The target is the phasin protein from Hyphomicrobiales.

Target sequence: MASTPNFVEMQDFSKQQFEAITSASSTLTKGLQDLAVESTDYTKKAFAAGTETFEKLLGAKSLEAAIQIQSDYAKQSYEGFVAQSSKMSELLAKFASEAMKPVTAAYANFQPK

Starting minibinder sequence: MSRMRRRRRRMQAKIERAVERLQRLVDDADDDDDDDSDFSIAEAIFELLQLTFEFHRLIFFPA

Computed backbone of the complex, before any changes:
Amino acid sequence: MASTPNFVEMQDFSKQQFEAITSASSTLTKGLQDLAVESTDYTKKAFAAGTETFEKLLGAKSLEAAIQIQSDYAKQSYEGFVAQSSKMSELLAKFASEAMKPVTAAYANFQPK
Amino acid sequence: MSRMRRRRRRMQAKIERAVERLQRLVDDADDDDDDDSDFSIAEAIFELLQLTFEFHRLIFFPA
């Protein structure tokens, strides 16, 4: 089933991103609040899409129709996962940039006028 | 069939509780700089995402 995503690998990738975010942060309350809003939105959209897919499967008249419905859901789920992973990656990059500010400031202060 | 509807409702309840927990943690995070609060928010986000992936599996492997 080439169109069906590997949800185990998706789950593992999300765990790695989560661990990187928690390891990189010392003062990221605002960033975590923004991520919480985005994660809630993603979850609500994913659940709505899954519920709609479940309703379509109940009405499927053949195995081939059911496979097509699941294939469409898999593509949609993969695209949603990629979008959410991109948002988490952007947050991680922002955290890395914020973490470097004290080092950059120290380096700038070392260079006399 | 009714078993599948029950599993979907159970997942919905878990997701709703996880969203409520995350919302409470975010609301409480307005206090002083508190590393325990940040860790709790991150943990709640992870739990919410894990529930979402479990729901995806339910759609593909309903048995």
């Amino acid at each position: 089933m080439a169109s069906t995503p590997n949800f185990v690998e998706m789950q593992d990738f999300s765990k790695q991103q989560f661990e990187a975010i928690t390891s990189a942060s010392s003062t990221l309350t605002k960033g975590l609040q923004d991520l919480a809003v985005e994660s809630t939105d993603y979850t609500k959209k994913a659940f709505a899409a899954g519920t709609e897919t479940f309703e379509k499967l109940l009405g499927a008249k053949s195995l081939e129709a059911a496979i097509q419905i699941q294939s469409d859901y898999a593509k949609q789920s993969y695209e949603g996962f990629v979008a959410q992973s991109s948002k988490m990656s952007e947050l991680l990059a922002k955290f890395a940039s914020e973490a470097m500010k004290p080092v950059t400031a120290a380096y700038a202060n070392f260079q006399p006028k | 069939m009714s078993r599948m509807r029950r599993r979907r409702r159970r997942m919905q309840a878990k997701i709703e509780r996880a969203v409520e927990r995350l919302q409470r943690l975010v609301d409480d995070a307005d206090d002083d700089d508190d590393d325990d609060s940040d860790f709790s928010i991150a943990e709640a986000i992870f739990e919410l995402l894990q529930l979402t992936f479990e729901f995806h599996r339910l759609i593909f492997f309903p048995a």

The structures and binding outcomes that follow are all computational predictions, and none has been measured.

## Trial 1: L22M

Q: L22, in the binder's first helix, rests against the target's A36. What happens with the edit L22M?

A: The prediction is essentially unchanged, so the starting design remains the running best. Methionine covers A36 too, while a few contacts shift elsewhere. This spot appears to accept either hydrophobic side chain.

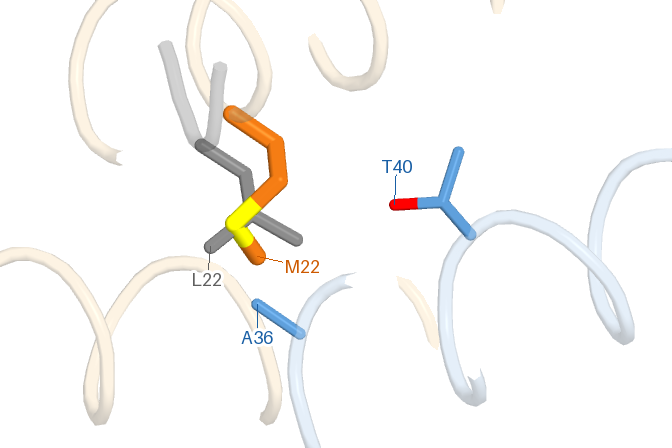
L22M beside target A36 and T40, with the old side chain in gray, the new one in orange and target residues in blue. In every panel, a dashed line is a polar contact in that particular model; a bond that most other predictions lack is treated as absent in the text.

## Trial 2: F55M

Q: In the binder's second helix, F55 lies against target F47 and G50. How does F55M fare?

A: It comes out level in the prediction and is not kept. Methionine holds those contacts and adds target A46, while binder T52 loses its hydrogen bond to target T43. A flexible nonpolar chain can apparently stand in for the ring.

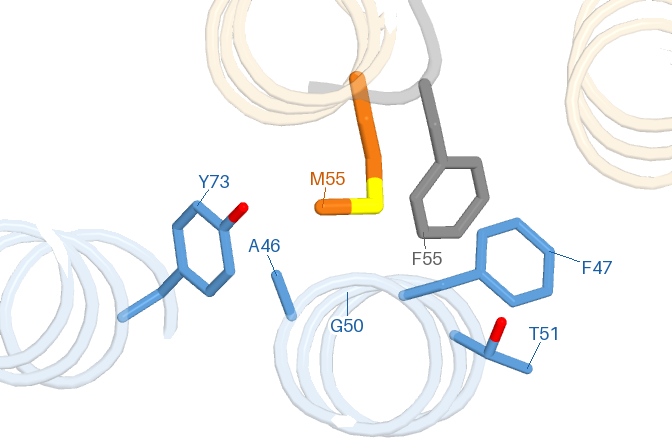
F55M with target A46, F47, G50, T51 and Y73.

## Trial 3: L49Y

Q: Binder L49, also in the second helix, contacts target Y42. What does L49Y do?

A: The modelled interface improves, and this becomes the running best. Tyrosine still meets Y42, but also packs against target S39 and Q84 and hydrogen-bonds to both. Its longer reach and polar tip probably suit this mixed aromatic and polar site, outweighing losses elsewhere that include binder T52's hydrogen bond to target T43.

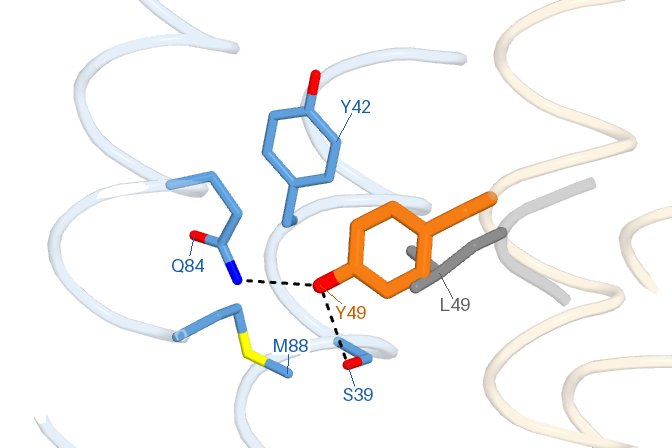
L49Y among target S39, Y42, Q84 and M88.

## Trial 4: Y49T

Q: Binder Y49 lies against target S39, Y42 and Q84, with hydrogen bonds to S39 and Q84. What follows from Y49T?

A: The design is far less likely to bind, by the model, so tyrosine stays. Threonine loses those partners and only grazes target S14 and F18, while binder Q50 picks up a hydrogen bond to target Q11, suggesting a shifted pose. A hydroxyl on so short a side chain seems no substitute for the reach and surface of tyrosine.

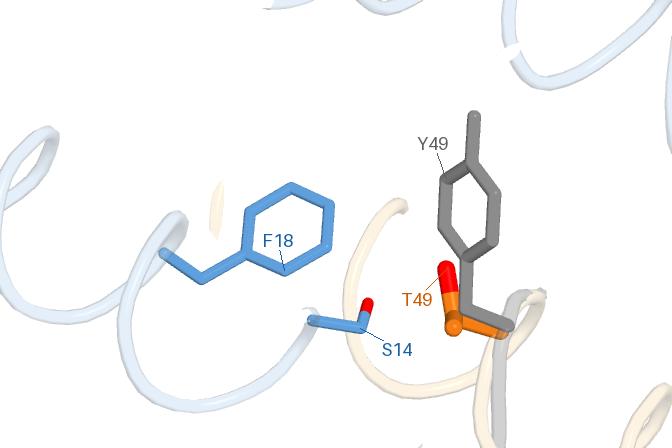
Y49T near target S14 and F18, with the old binder laid onto the new pose.

## Trial 5: I15H

Q: I15, in the binder's first helix, touches target F47. How does the complex respond to I15H?

A: The edit is predicted to stabilize the complex greatly and is carried forward. Histidine keeps F47, adds target T43 and K44, and forms a hydrogen bond to T43. The likely advantage is a ring that can both lie against a phenylalanine and pair with a threonine hydroxyl, which isoleucine cannot do.

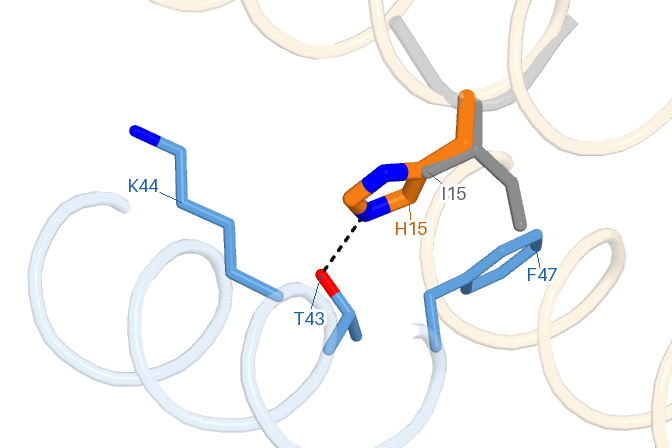
I15H beside target T43, K44 and F47.

## Trial 6: L51V and I59F

Q: In the second helix, binder L51 touches target F47. Binder I59 meets target G50, F54 and Y73, and its backbone hydrogen-bonds to target Q70. What do L51V and I59F do together?

A: The pair comes out behind in the prediction and is dropped. V51 still touches F47, and F59 keeps the old contacts while adding target T53 and L57. Binder R8 loses touch with target T51. The larger ring may crowd its site, or valine may weaken the helix, but neither edit can be blamed alone.

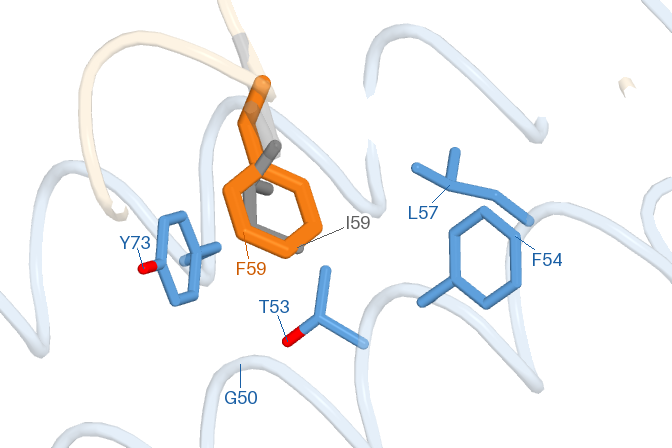
I59F with target G50, T53, F54, L57 and Y73.

## Trial 7: H56Q

Q: Binder H56, in the second helix, packs against target Y73 and hydrogen-bonds to it. Where does H56Q leave the design?

A: Predicted binding holds steady, and histidine is retained. Glutamine stays against Y73 without the hydrogen bond, which suggests that this particular bond contributes little.

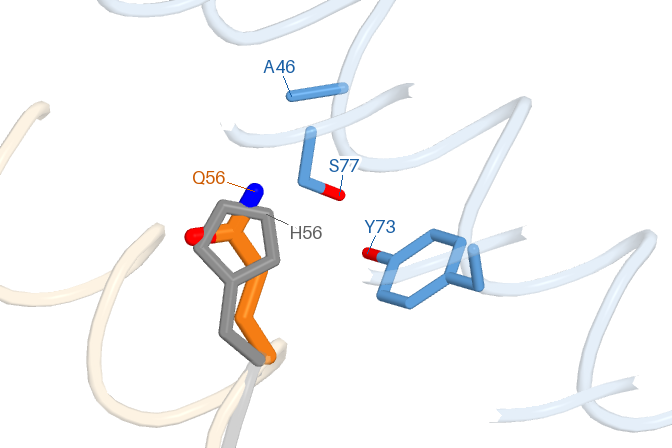
H56Q near target A46, Y73 and S77.

## Trial 8: L48F

Q: Binder L48, midway along the second helix, currently contacts target T40. What is the effect of L48F?

A: The modelled interface deteriorates sharply, and the edit is discarded. Phenylalanine touches target S39 and T43 as well as T40, so a lack of contact does not explain the result. A rigid, bulky ring may fit poorly against these small residues on the target helix.

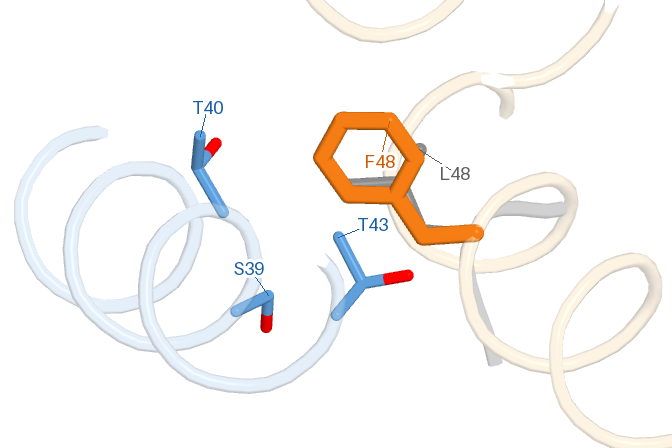
L48F against target S39, T40 and T43.

## Trial 9: I45L

Q: One helical turn earlier, binder I45 sits on target L35 and A36. How does I45L compare?

A: By the model, it is less likely to bind, so isoleucine remains. Leucine touches the same residues, but binder L48 loses its contact with target T40. Since the side chains are isomers, the difference probably lies in shape: branching close to the backbone may seat this helix better.

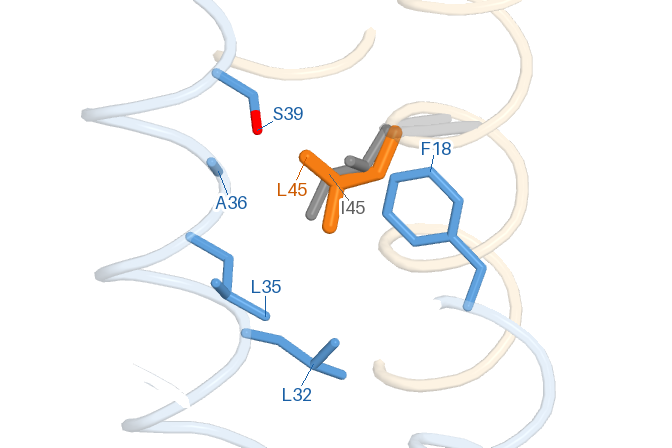
I45L with target F18, L32, L35, A36 and S39, the old binder laid onto the new pose.

## Trial 10: M11L and L51D

Q: Binder M11, in the first helix, only brushes target F47, while binder L51 packs against it. What comes of combining M11L and L51D?

A: This design comes out ahead in the prediction and becomes the running best. L11 still only brushes F47, and D51 stays against it. Elsewhere, binder L48 gains target S39, binder L58 gains target F54, and binder I59 trades target G50 for T53. Aspartate is an unusual partner for an aromatic ring, and the local contacts offer no clear explanation. A small repacking may be responsible, but the credit cannot be divided between the edits.

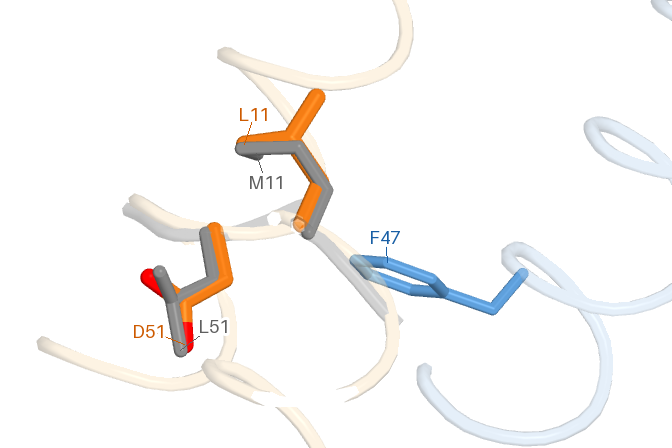
L51D and M11L near target F47.

## Trial 11: L48R

Q: Binder L48 now lies across target S39, T40 and T43. What does the model make of L48R?

A: Arginine is predicted to destabilize the complex severely and is not adopted. It keeps only T43, while binder H15 loses its hydrogen bond to that residue and binder R8 loses target T51. A long, charged chain probably fits badly here and disturbs its neighbours. Together with L48F, this points to a site that favors leucine's moderate size and nonpolar surface.

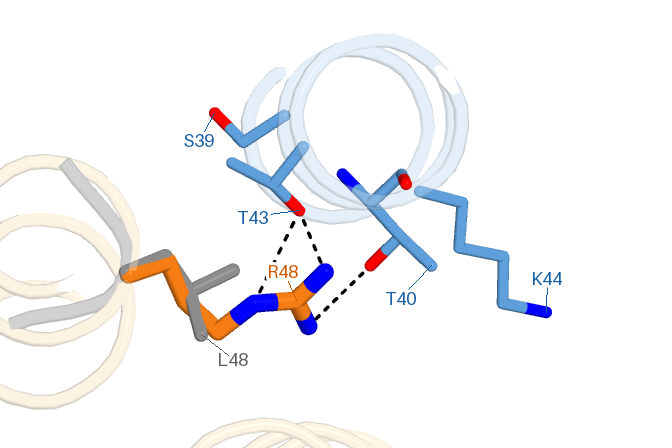
L48R with target S39, T40, T43 and K44.

## Trial 12: T52L

Q: Binder T52, in the second helix, makes only glancing contact with target T43, A46 and F47. What happens with T52L?

A: The design is about as likely to bind as before, by the model, and threonine stays. Leucine packs against target Y42, A46 and F47, but binder Y49 stops packing against target Q84. The gain and the loss may cancel.

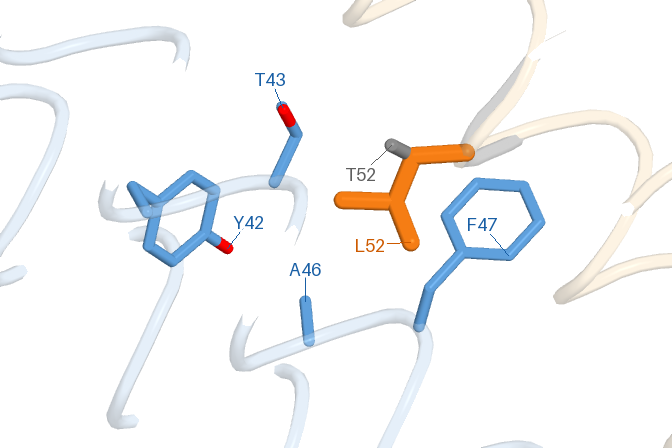
T52L among target Y42, T43, A46 and F47.

## Trial 13: A63V

Q: A63, in the loop that ends the binder, has no lasting contact with the target. What does A63V bring?

A: The modelled interface is much the same, and the edit is left behind. Valine finds no steady partner either, so its extra nonpolar surface presumably goes unused.

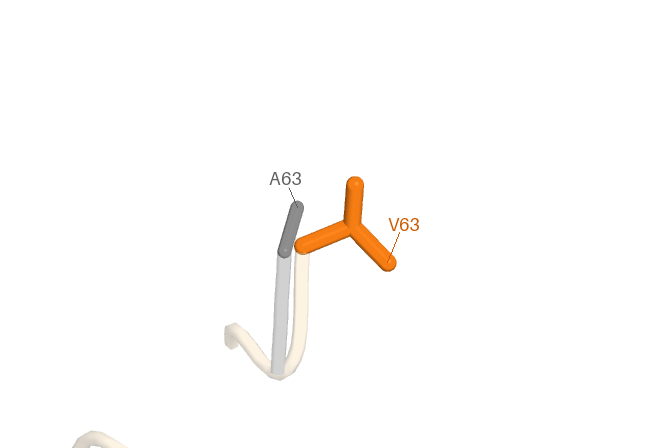
A63V, with no target residue close enough to be drawn.

## Trial 14: D38A

Q: Early in the second helix, binder D38 hydrogen-bonds to target T29 and packs against both T29 and L32. How does D38A turn out?

A: The two designs are about even in the prediction, so aspartate is kept. Alanine loses the hydrogen bond and scarcely reaches either residue. These contacts at the end of the interface seem dispensable, though alanine's preference for helices could offset a small loss.

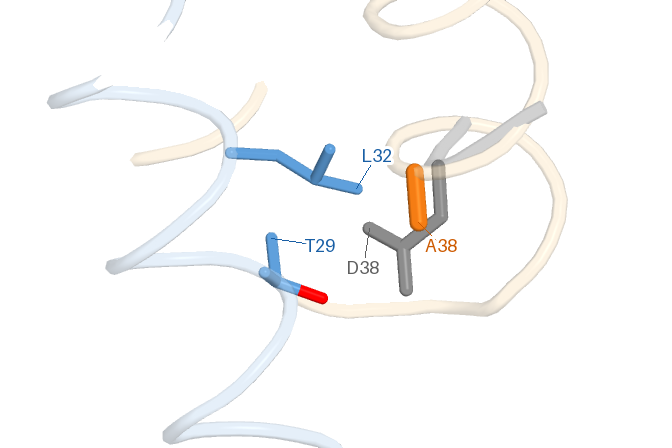
D38A beside target T29 and L32.

## Trial 15: F46A

Q: Binder F46, in the second helix, touched target K15 and F18 in the starting design but has no steady partner in the running best. What results from F46A?

A: The edit is predicted to leave the complex about as stable and is not carried forward. Alanine makes no steady contact either, so the ring appears to add little in this pose.

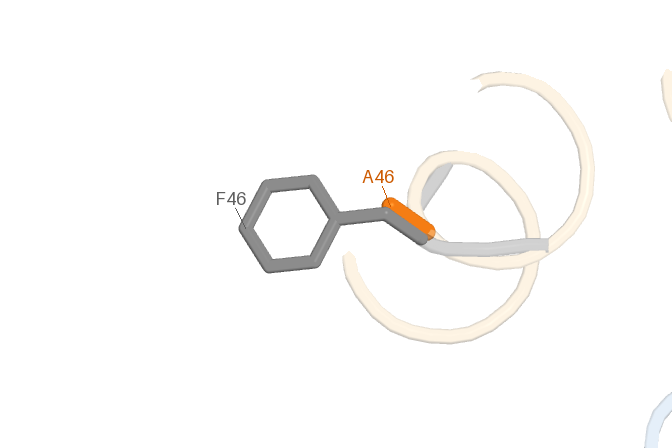
F46A, with no target residue near enough to be shown.

## Trial 16: M4L

Q: Near the start of the first helix, binder M4 leans on target F54. What about M4L?

A: The prediction hardly moves, and methionine remains. Leucine leans on F54 too, suggesting that either nonpolar side chain can cover this part of the ring.

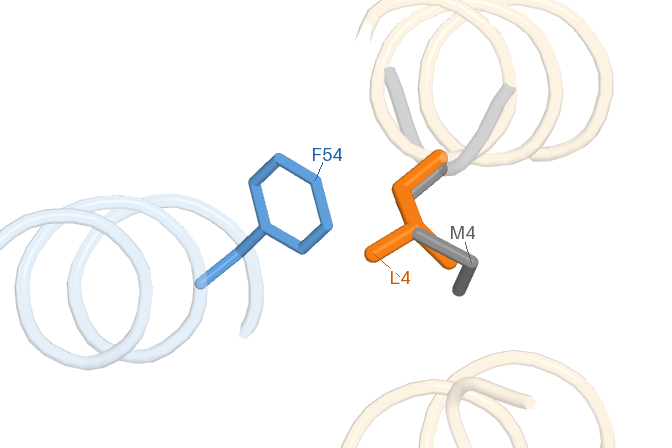
M4L against target F54.

## Trial 17: I41F and L48I

Q: In the second helix, binder I41 contacts target L32, and binder L48 spans target S39, T40 and T43. How do I41F and L48I fare together?

A: The modelled interface deteriorates, and both edits are dropped. F41 keeps L32 and adds target A36, while I48 keeps S39 and T43 but loses T40. A poorer fit at position 48 would agree with the earlier trials there, but the bulk of F41 could also be responsible.

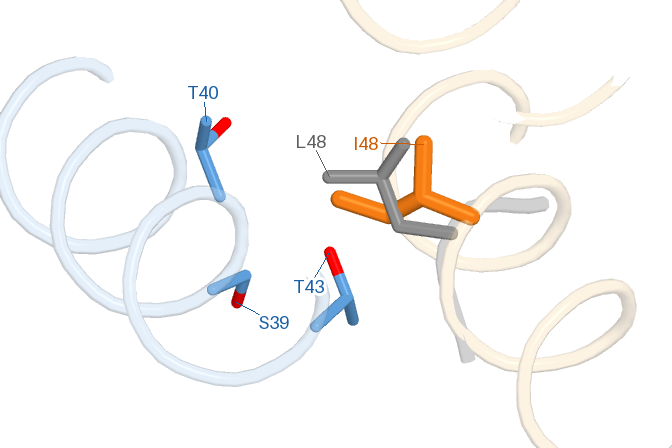
L48I with target S39, T40 and T43.

## What the target wants

The best design overall comes from trial 10 and carries M11L, I15H, L49Y and L51D. It comes out far ahead of the start in the prediction, and the model is confident in its interface.

Final sequence: MSRMRRRRRRLQAKHERAVERLQRLVDDADDDDDDDSDFSIAEAIFELYQDTFEFHRLIFFPA

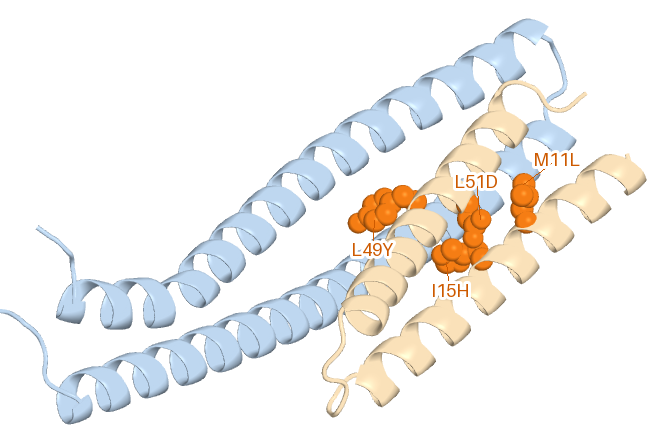
The whole final complex, with the target in pale blue, the binder in pale orange and the side chains that differ from the start as orange spheres.

The predictions favor two binder helices laid along the target's helical surface from T29 to L58, with further contacts around Y73 and Q84. The clearest gains come from rings that both pack and hydrogen-bond: histidine at binder position 15, facing target T43, K44 and F47, and tyrosine at 49, facing target S39, Y42 and Q84. Nearby, the model prefers closely fitting aliphatic side chains, with leucine at 48 over target S39, T40 and T43, and isoleucine at 45 over target L35 and A36.

Binder F55, I59 and F60 extend the nonpolar contact to target F47, F54 and Y73. L11 and D51 are supported only as a pair. Binder positions 4, 22 and 55 accept the alternative hydrophobic residues tried, and positions 38, 46, 52, 56 and 63 also tolerate their edits.

The predictions argue most strongly against phenylalanine or arginine at 48 and threonine at 49. They also disfavor leucine at 45 and the pairs L51V with I59F and I41F with L48I. Touching more target residues is not enough in these models, which appear to reward side chains whose shape and polarity match the site.